# Side-chain changes in a nanobody against a DUF2564 protein

The target is a DUF2564 domain-containing protein, or possibly one domain of it. The site is mostly helical, with glutamates, polar residues and a few hydrophobic side chains.

Target sequence: MTTRYDSSLQSQNSVSQAQNAVEKLHNAVSSALSHPTGQMIEQAHNRLAHTEQAVRQAGLAENRQAVELAEEMLAEEKSRLASLTSEEGKSNS

Starting nanobody: EVQLVESGGGVVQPGGSLRLSCVASRITDRSKYRAWYRQTPGNQRDWLATISRRGRSAYADSVKGRFTVSRDNAKNTVYLQMNSLRPEDTALYYCRDNSNDYWGQGTLVTVSS

This is the structural model for those sequences.
Amino acid sequence: MTTRYDSSLQSQNSVSQAQNAVEKLHNAVSSALSHPTGQMIEQAHNRLAHTEQAVRQAGLAENRQAVELAEEMLAEEKSRLASLTSEEGKSNS
Amino acid sequence: EVQLVESGGGVVQPGGSLRLSCVASRITDRSKYRAWYRQTPGNQRDWLATISRRGRSAYADSVKGRFTVSRDNAKNTVYLQMNSLRPEDTALYYCRDNSNDYWGQGTLVTVSS
């Protein structure tokens, strides 16, 4: 019976959930940049995966400006986290 | 470290307006987004609005059309203009900048008759 939707609440909540997830990702990335231990870096990558999922879910919402901004903020945090990687020799650390 | 101070909260009647301010002690190259959140007791902080350094803005559905975020770069300040306030807007309002890792104490808005 109720497998279809509770779409009005989920749509509104999905954008807010994505924005909240990005904020938590920001904190995790900042912690990893400040203390680049294996544990902190792993925590930041785990938070990134969760945030990517939340932003992907929010991508279905009608609030296009908020979705686009969440996507930009996510990309910024991915770039910040990537700065800890020196596979390509770009890091100053 | 960047310090953010929220101000402008107070008590207003339903339908009223308030303007909140978020002043930063300094702006760094990493300061690209500043956002407003609010929180009621026992709940998580809810995102309300974000403004980019270039002035692009976005709003949560619950406040879209009633709240306007703006910035004055010369003063390192972001504002939240809140119009048509409702009792459910009663909350502690917080400002975040993406260069800031901590929450401040916030500014209290109470909407009641």
């Amino acid at each position: 019976m109720t497998t279809r939707y509770d779409s009005s609440l989920q749509s509104q909540n999905s954008v807010s959930q994505a924005q909240n997830a990005v904020e938590k990702l920001h904190n995790a990335v900042s912690s990893a940049l400040s203390h680049p231990t294996g544990q902190m870096i792993e925590q930041a990558h785990n938070r990134l995966a969760h945030t990517e999922q939340a932003v992907r879910q929010a991508g279905l919402a009608e609030n296009r400006q908020a979705v686009e901004l969440a996507e930009e903020m996510l990309a910024e945090e991915k770039s910040r986290l990537a700065s800890l990687t020196s596979e390509e020799g770009k890091s100053n650390s | 470290e960047v310090q953010l101070v929220e101000s402008g909260g107070g008590v207003v009647q339903p339908g009223g307006s308030l303007r909140l301010s978020c002043v930063a002690s300094r702006i760094t190259d990493r300061s690209k987004y500043r956002a407003w959140y609010r929180q009621t007791p026992g709940n998580q902080r809810d995102w309300l609005a974000t403004i980019s350094r270039r002035g692009r803005s976005a709003y949560a559905d619950s406040v879209k059309g009633r709240f306007t975020v703006s910035r004055d770069n010369a003063k390192n300040t972001v504002y939240l203009q809140m119009n048509s306030l409702r009792p459910e807007d009663t909350a502690l309002y917080y400002c975040r900048d993406n260069s800031n890792d901590y929450w401040g104490q916030g500014t209290l808005v109470t909407v009641s008759s």

All structures and binding effects here are computed, and none is measured. Numbering runs sequentially along each chain, without an antibody scheme. Each candidate changes the nanobody and is compared with the parent sequence, the best design so far.

## S57T+N98T

Q: Ser57 in CDR2 grazes target Gln65, and the backbone of Asn98 in CDR3 hydrogen-bonds to target His26. What does threonine do at both?

A: The candidate ranks better and becomes the parent sequence. Both contacts stay as they were, leaving the gain unexplained.

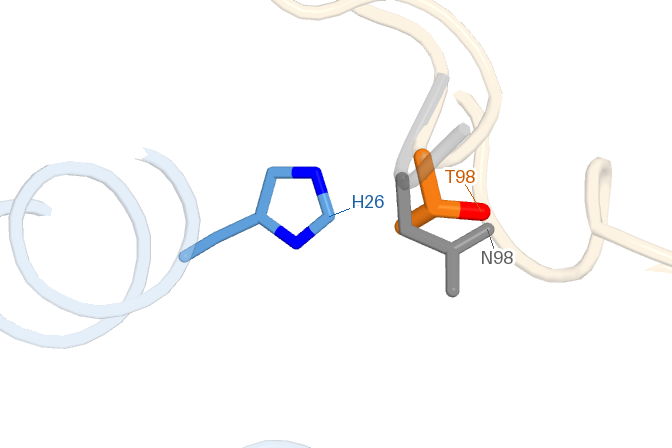
N98T beside target His26, with the old side chain gray, the new one orange and target residues blue, as in all close-ups. Here and below, any dashes link polar atoms that lie close in one sampled model; a bond that most other predictions lack is treated as absent in the text.

## R56H+A58Y

Q: In CDR2, Arg56 forms a salt bridge with target Glu72, and Ala58 packs against target Gln65 and Ala66. How do histidine and tyrosine fare?

A: They rank far worse, with no reliable binding arrangement. Histidine is mostly uncharged and tyrosine may crowd the helix, so either could be responsible.

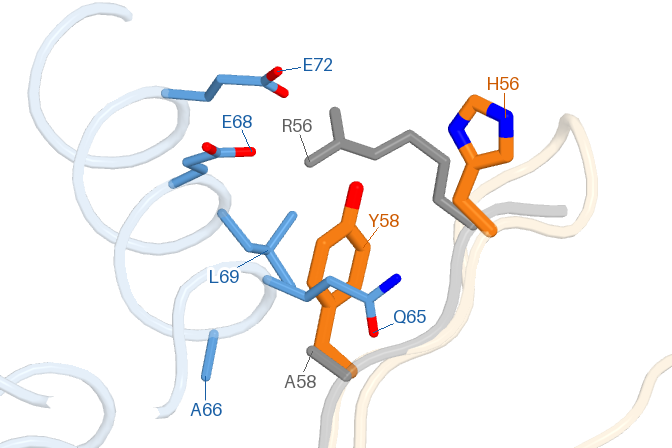
R56H+A58Y laid onto the parent's pose, near target Gln65, Ala66, Leu69 and Glu72.

## Y33F+R56K

Q: Tyr33 in CDR1 lies against target Leu69, Met73 and Glu76 and hydrogen-bonds to Glu72 and Glu76. What if it loses its hydroxyl while Arg56, also paired with Glu72, becomes lysine?

A: The pair is predicted to be harmless, and the parent sequence stays. Phe33 loses the hydrogen bonds but covers target Leu69, Glu72 and Met73, while Lys56 pairs with Glu68 and Glu72. Keeping the ring and charge may suffice.

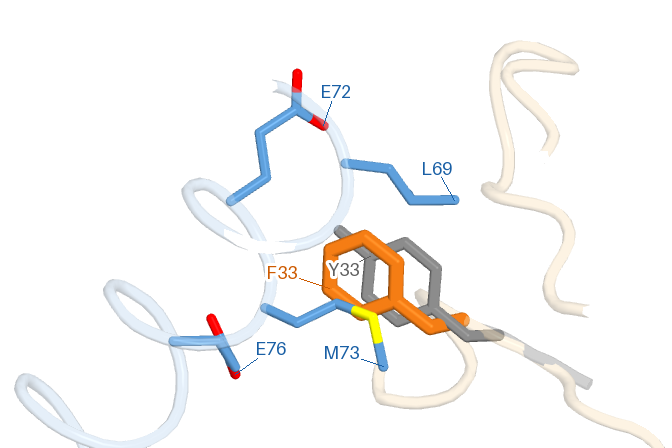
Y33F near target Leu69, Glu72, Met73 and Glu76.

## T28I+T98N

Q: Thr28 in CDR1 has no lasting target contact, and Thr98 bonds to target His26 through its backbone. Do isoleucine and asparagine matter?

A: The candidate ranks about the same and is not kept. Ile28 makes no steady contact either, and Asn98 retains the backbone bond, which needs no particular side chain.

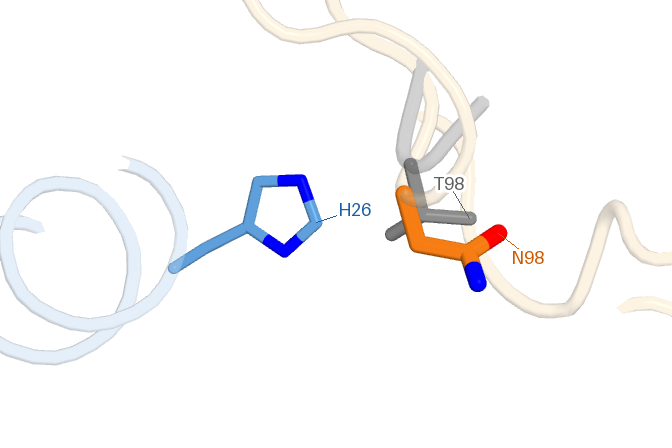
T98N beside target His26.

## R96L

Q: Arg96 in CDR3 packs and forms a salt bridge with target Glu23, and hydrogen-bonds to target Asn27. What happens with leucine?

A: This is a poorer predicted binder. Leu96 still touches Glu23, but apparently offers nothing to replace the lost polar interactions.

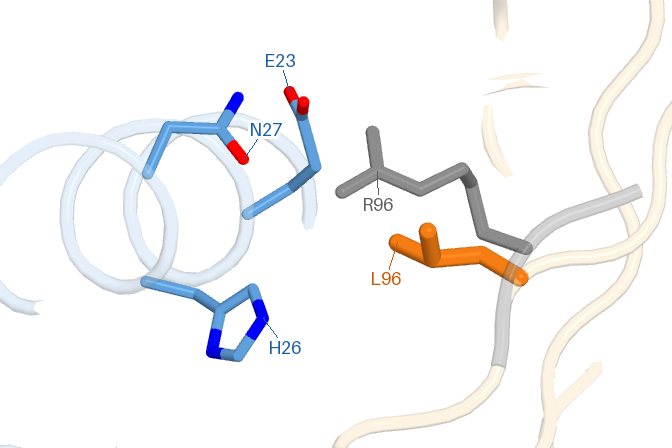
R96L near target Glu23, His26 and Asn27.

## R56M

Q: Arg56 pairs with target Glu72. How does methionine, long but neutral, compare?

A: It ranks worse. Met56 rests against target Gln65, Glu68 and Leu69 without a salt bridge, and the nanobody's Tyr59 loses its backbone bond to target Asn63. Charge probably matters beside these glutamates.

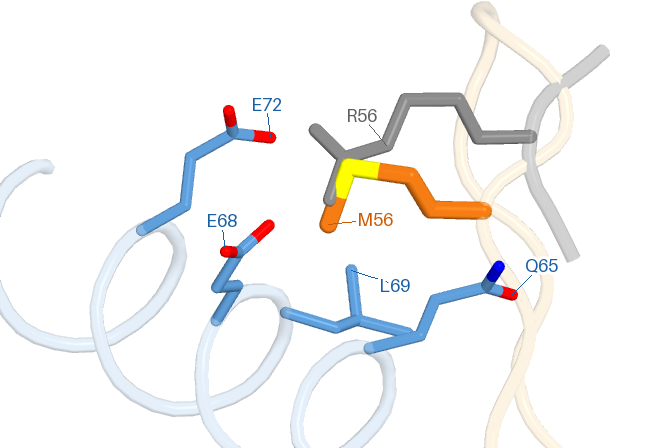
R56M near target Gln65, Glu68, Leu69 and Glu72.

## R56T+N100D

Q: Arg56 bridges to target Glu72, while Asn100 in CDR3 brushes target His26. What follows from threonine and aspartate?

A: Together they are predicted to be harmful. Thr56 has no stable target contact, and Asp100 only skims target Asn27. The missing salt bridge is a likely cause, though aspartate may contribute.

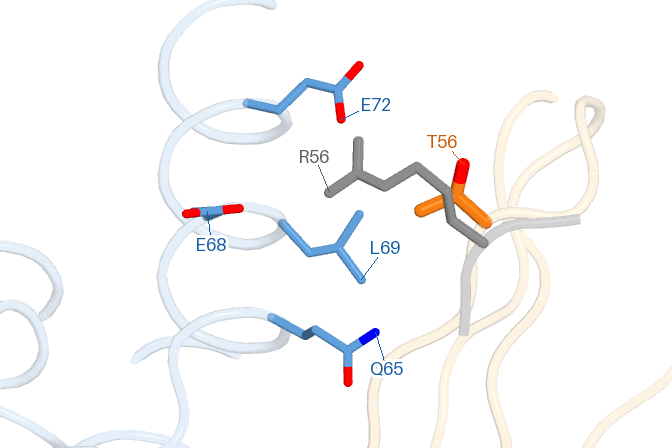
R56T near target Gln65, Glu68, Leu69 and Glu72.

## Y33M+R56Q

Q: Tyr33 covers target Leu69 and Met73 and, like Arg56, bonds to Glu72. What do methionine and glutamine do?

A: The candidate ranks far worse and cannot be placed confidently. Removing ring and charge together may leave this helix with too little support.

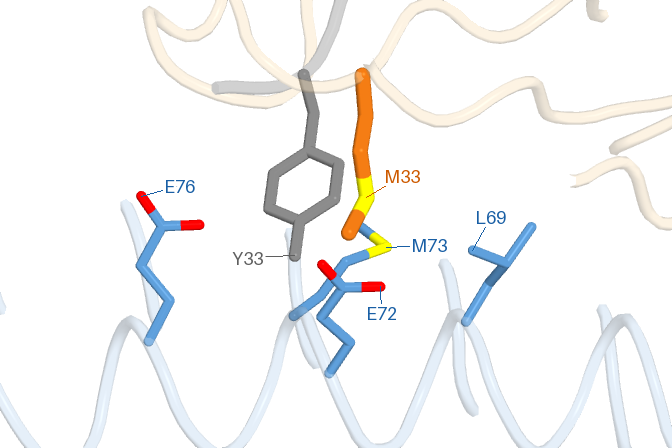
Y33M near target Leu69, Glu72, Met73 and Glu76.

## R96W

Q: Arg96 makes its polar contacts with target Glu23 and Asn27. How does tryptophan compare?

A: It gives a better predicted binder, now the parent sequence. Trp96 packs against target Glu23, His26 and Met73, and the nanobody's Thr98 gains packing with His26. Unlike leucine, the broad ring seems to cover enough surface to outweigh the lost polar bonds.

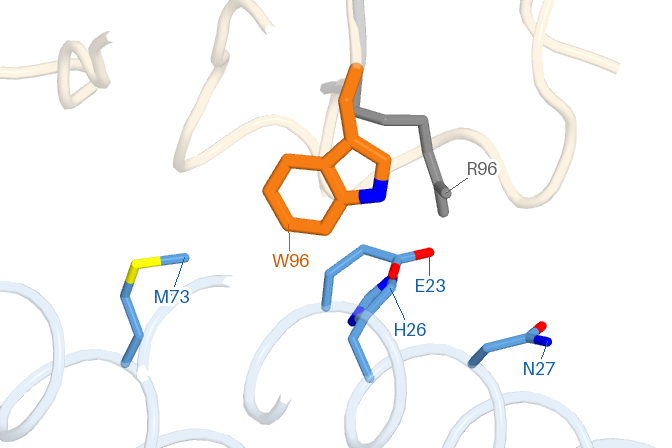
R96W near target Glu23, His26, Asn27 and Met73.

## Y33M+R56L

Q: Tyr33 lies along target Leu69, Glu72, Met73 and Glu76, and Arg56 pairs with Glu72. What if they become methionine and leucine?

A: The result ranks far worse, without a dependable pose. Neither replacement can supply the bonds to Glu72, which may be part of the reason.

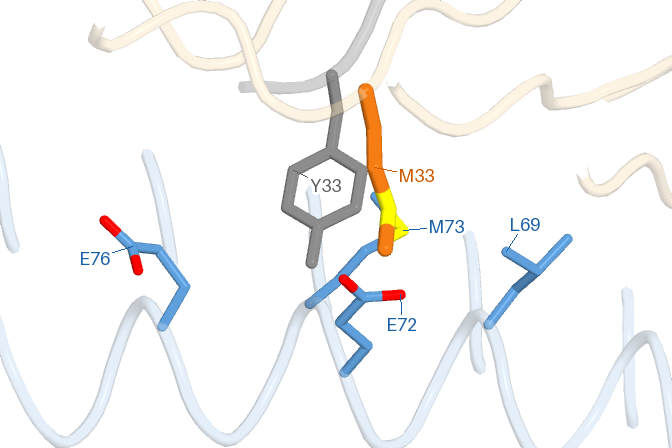
Y33M shown with target Leu69, Glu72, Met73 and Glu76.

## K32E+A58I

Q: Lys32 in CDR1 forms a salt bridge with target Glu76, and Ala58 sits against target Gln65, Ala66 and Leu69. How do glutamate and isoleucine fare?

A: This is a far poorer predicted binder, and its placement is uncertain. Glu32 could repel Glu76, and branched Ile58 could lack room; the effects cannot be separated.

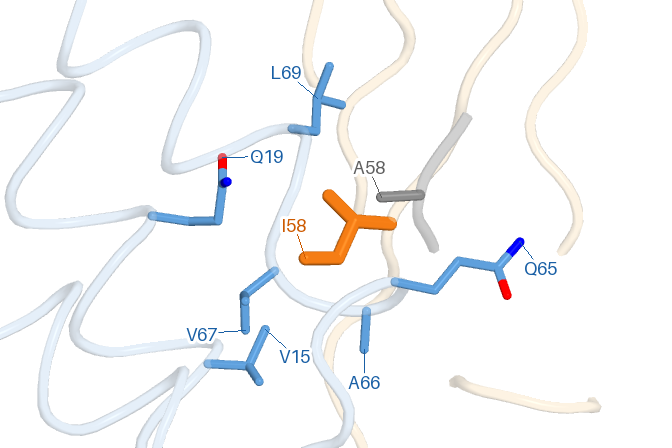
A58I near target Gln19, Gln65, Ala66 and Leu69.

## Y59T+T98H

Q: Tyr59 in CDR2 bonds through its backbone to target Asn63, while Thr98 bonds to and packs against target His26. What do threonine and histidine bring?

A: The candidate ranks worse. Those contacts persist and His98 adds a hydrogen bond to target Glu77, so the contacts do not explain the drop.

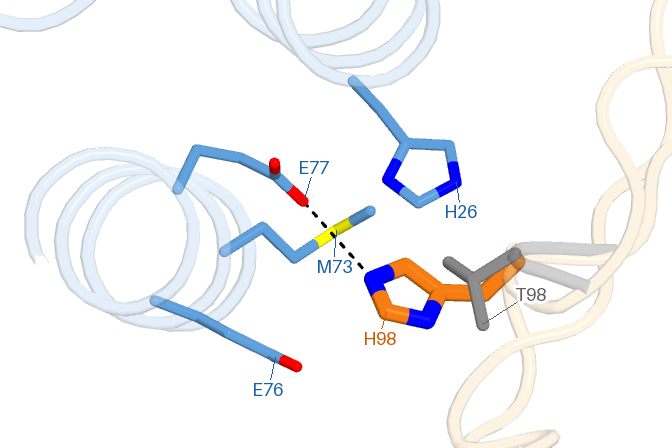
T98H near target His26, Met73, Glu76 and Glu77.

## T98K

Q: Thr98 rests against target His26. What does lysine do here?

A: The change is predicted to be harmful. Yet Lys98 keeps the His26 contacts, touches target Met73 and forms salt bridges with Glu76 and Glu77, although the nanobody's Ala58 leaves target Leu69. Perhaps the new bridges do not repay the cost of immobilizing lysine and stripping away its water.

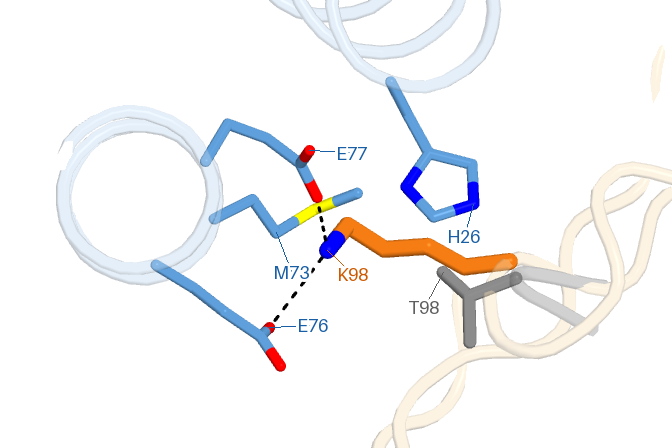
T98K near target His26, Met73, Glu76 and Glu77.

## A58D+T98L

Q: Ala58 meets target Gln65, Ala66 and Leu69, and Thr98 meets target His26. What happens with aspartate and leucine?

A: They rank far worse, and no trustworthy pose emerges. Burying a charge at 58 is plausibly costly, but leucine may share the blame.

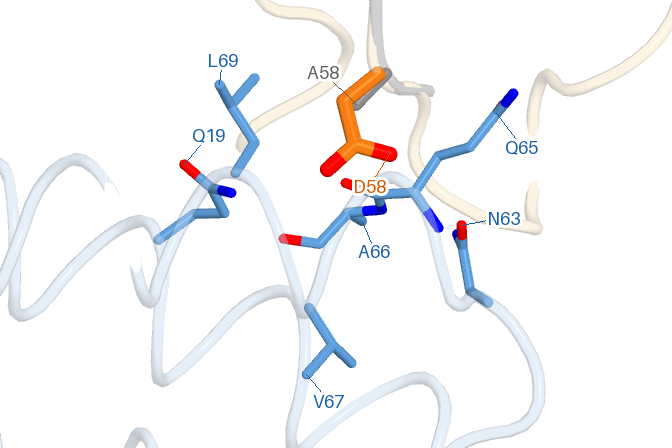
A58D laid onto the parent's pose, near target Asn63, Gln65, Ala66 and Leu69.

## T57S+Y59T

Q: Thr57 lightly touches target Gln65, and the Tyr59 backbone bonds to target Asn63. What about serine and threonine?

A: This candidate ranks better and becomes the parent sequence. Ser57 grazes target Gln65 and Leu69, and Thr59 keeps the backbone bond. Elsewhere, the nanobody's Tyr37 and Asn100 gain hydrogen bonds to target Gln19 and His26, while Ala58 and Thr98 lose some packing. A small repositioning may be responsible, but neither change earns sole credit.

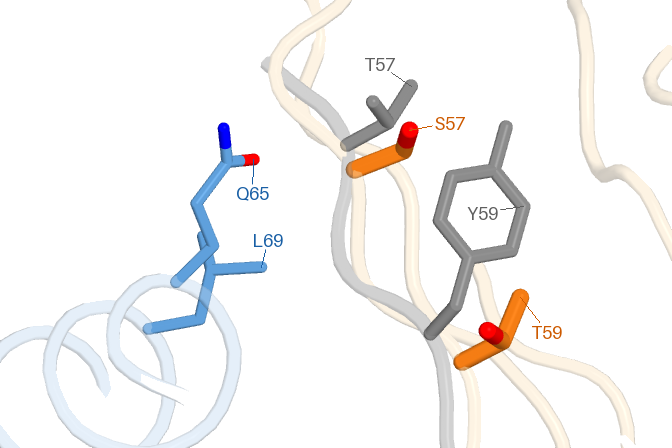
T57S+Y59T near target Gln65 and Leu69.

## Y33E+R56T

Q: Tyr33 covers target Leu69 and Met73 and bonds to Glu72, while Arg56 pairs with Glu68 and Glu72. What do glutamate and threonine do?

A: The pair is predicted to be very harmful, leaving the pose unresolved. Adding negative charge and removing positive charge probably suits this acidic helix poorly.

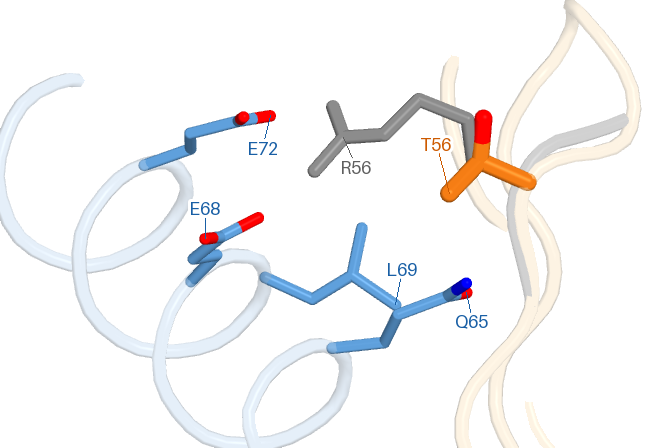
R56T laid onto the parent's pose, near target Gln65, Glu68, Leu69 and Glu72.

## T98N+D101Y

Q: In CDR3, the Thr98 backbone bonds to target His26, and Asp101 packs against target Ser30. How do asparagine and tyrosine compare?

A: They make a better predicted binder and are kept. Asn98 preserves the backbone bond. Tyr101 lies along target Asn27, Ser30 and Ser31, hydrogen-bonding to Ser34 and, through its backbone, to Asn27. This wider coverage plausibly explains the gain, although tyrosine is never tried alone.

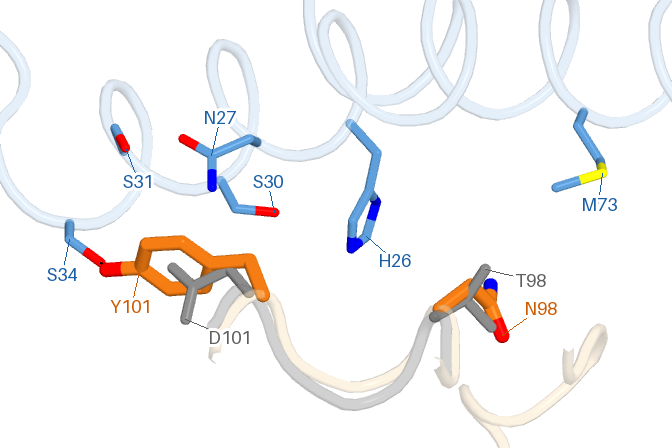
T98N+D101Y near target His26, Asn27, Ser30, Ser31 and Ser34.

## The resulting design

The best design carries Y59T+R96W+D101Y, with positions 57 and 98 back at their starting residues. It ranks far better than the start, and its interface is predicted with confidence.

Final nanobody: EVQLVESGGGVVQPGGSLRLSCVASRITDRSKYRAWYRQTPGNQRDWLATISRRGRSATADSVKGRFTVSRDNAKNTVYLQMNSLRPEDTALYYCWDNSNYYWGQGTLVTVSS

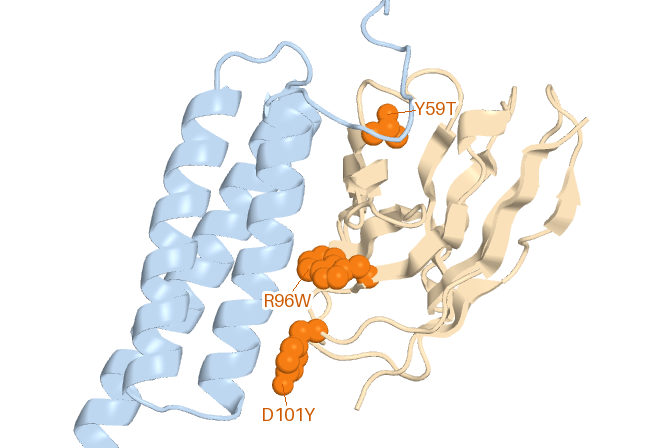
The whole final complex, with the target pale blue, the nanobody pale orange and side chains that differ from the start as orange spheres.

## What this target wants

Along the target's acidic helix, the predictions favor a positive residue at nanobody position 56, facing Glu68 and Glu72, and an aromatic ring at 33, over Leu69 and Met73. They also favor keeping Lys32 opposite target Glu76 and a small alanine at 58 against Gln65 and Ala66. The evidence for 32, 33 and 58 comes only from paired changes.

In CDR3, they favor broad aromatic side chains: Trp96 against target Glu23, His26 and Met73, and probably Tyr101 along Asn27 to Ser34. Positions 59 and 98 make backbone bonds, and the best design has threonine and asparagine there. Framework Trp47, Asp61 and Trp103 also touch the target but remain untested.

The predictions argue against a neutral residue at 56, leucine at 96 and lysine at 98. Less certainly, they disfavor bulk or charge at 58 and acids at 32 or 33. An extra salt bridge does not by itself make a better predicted binder.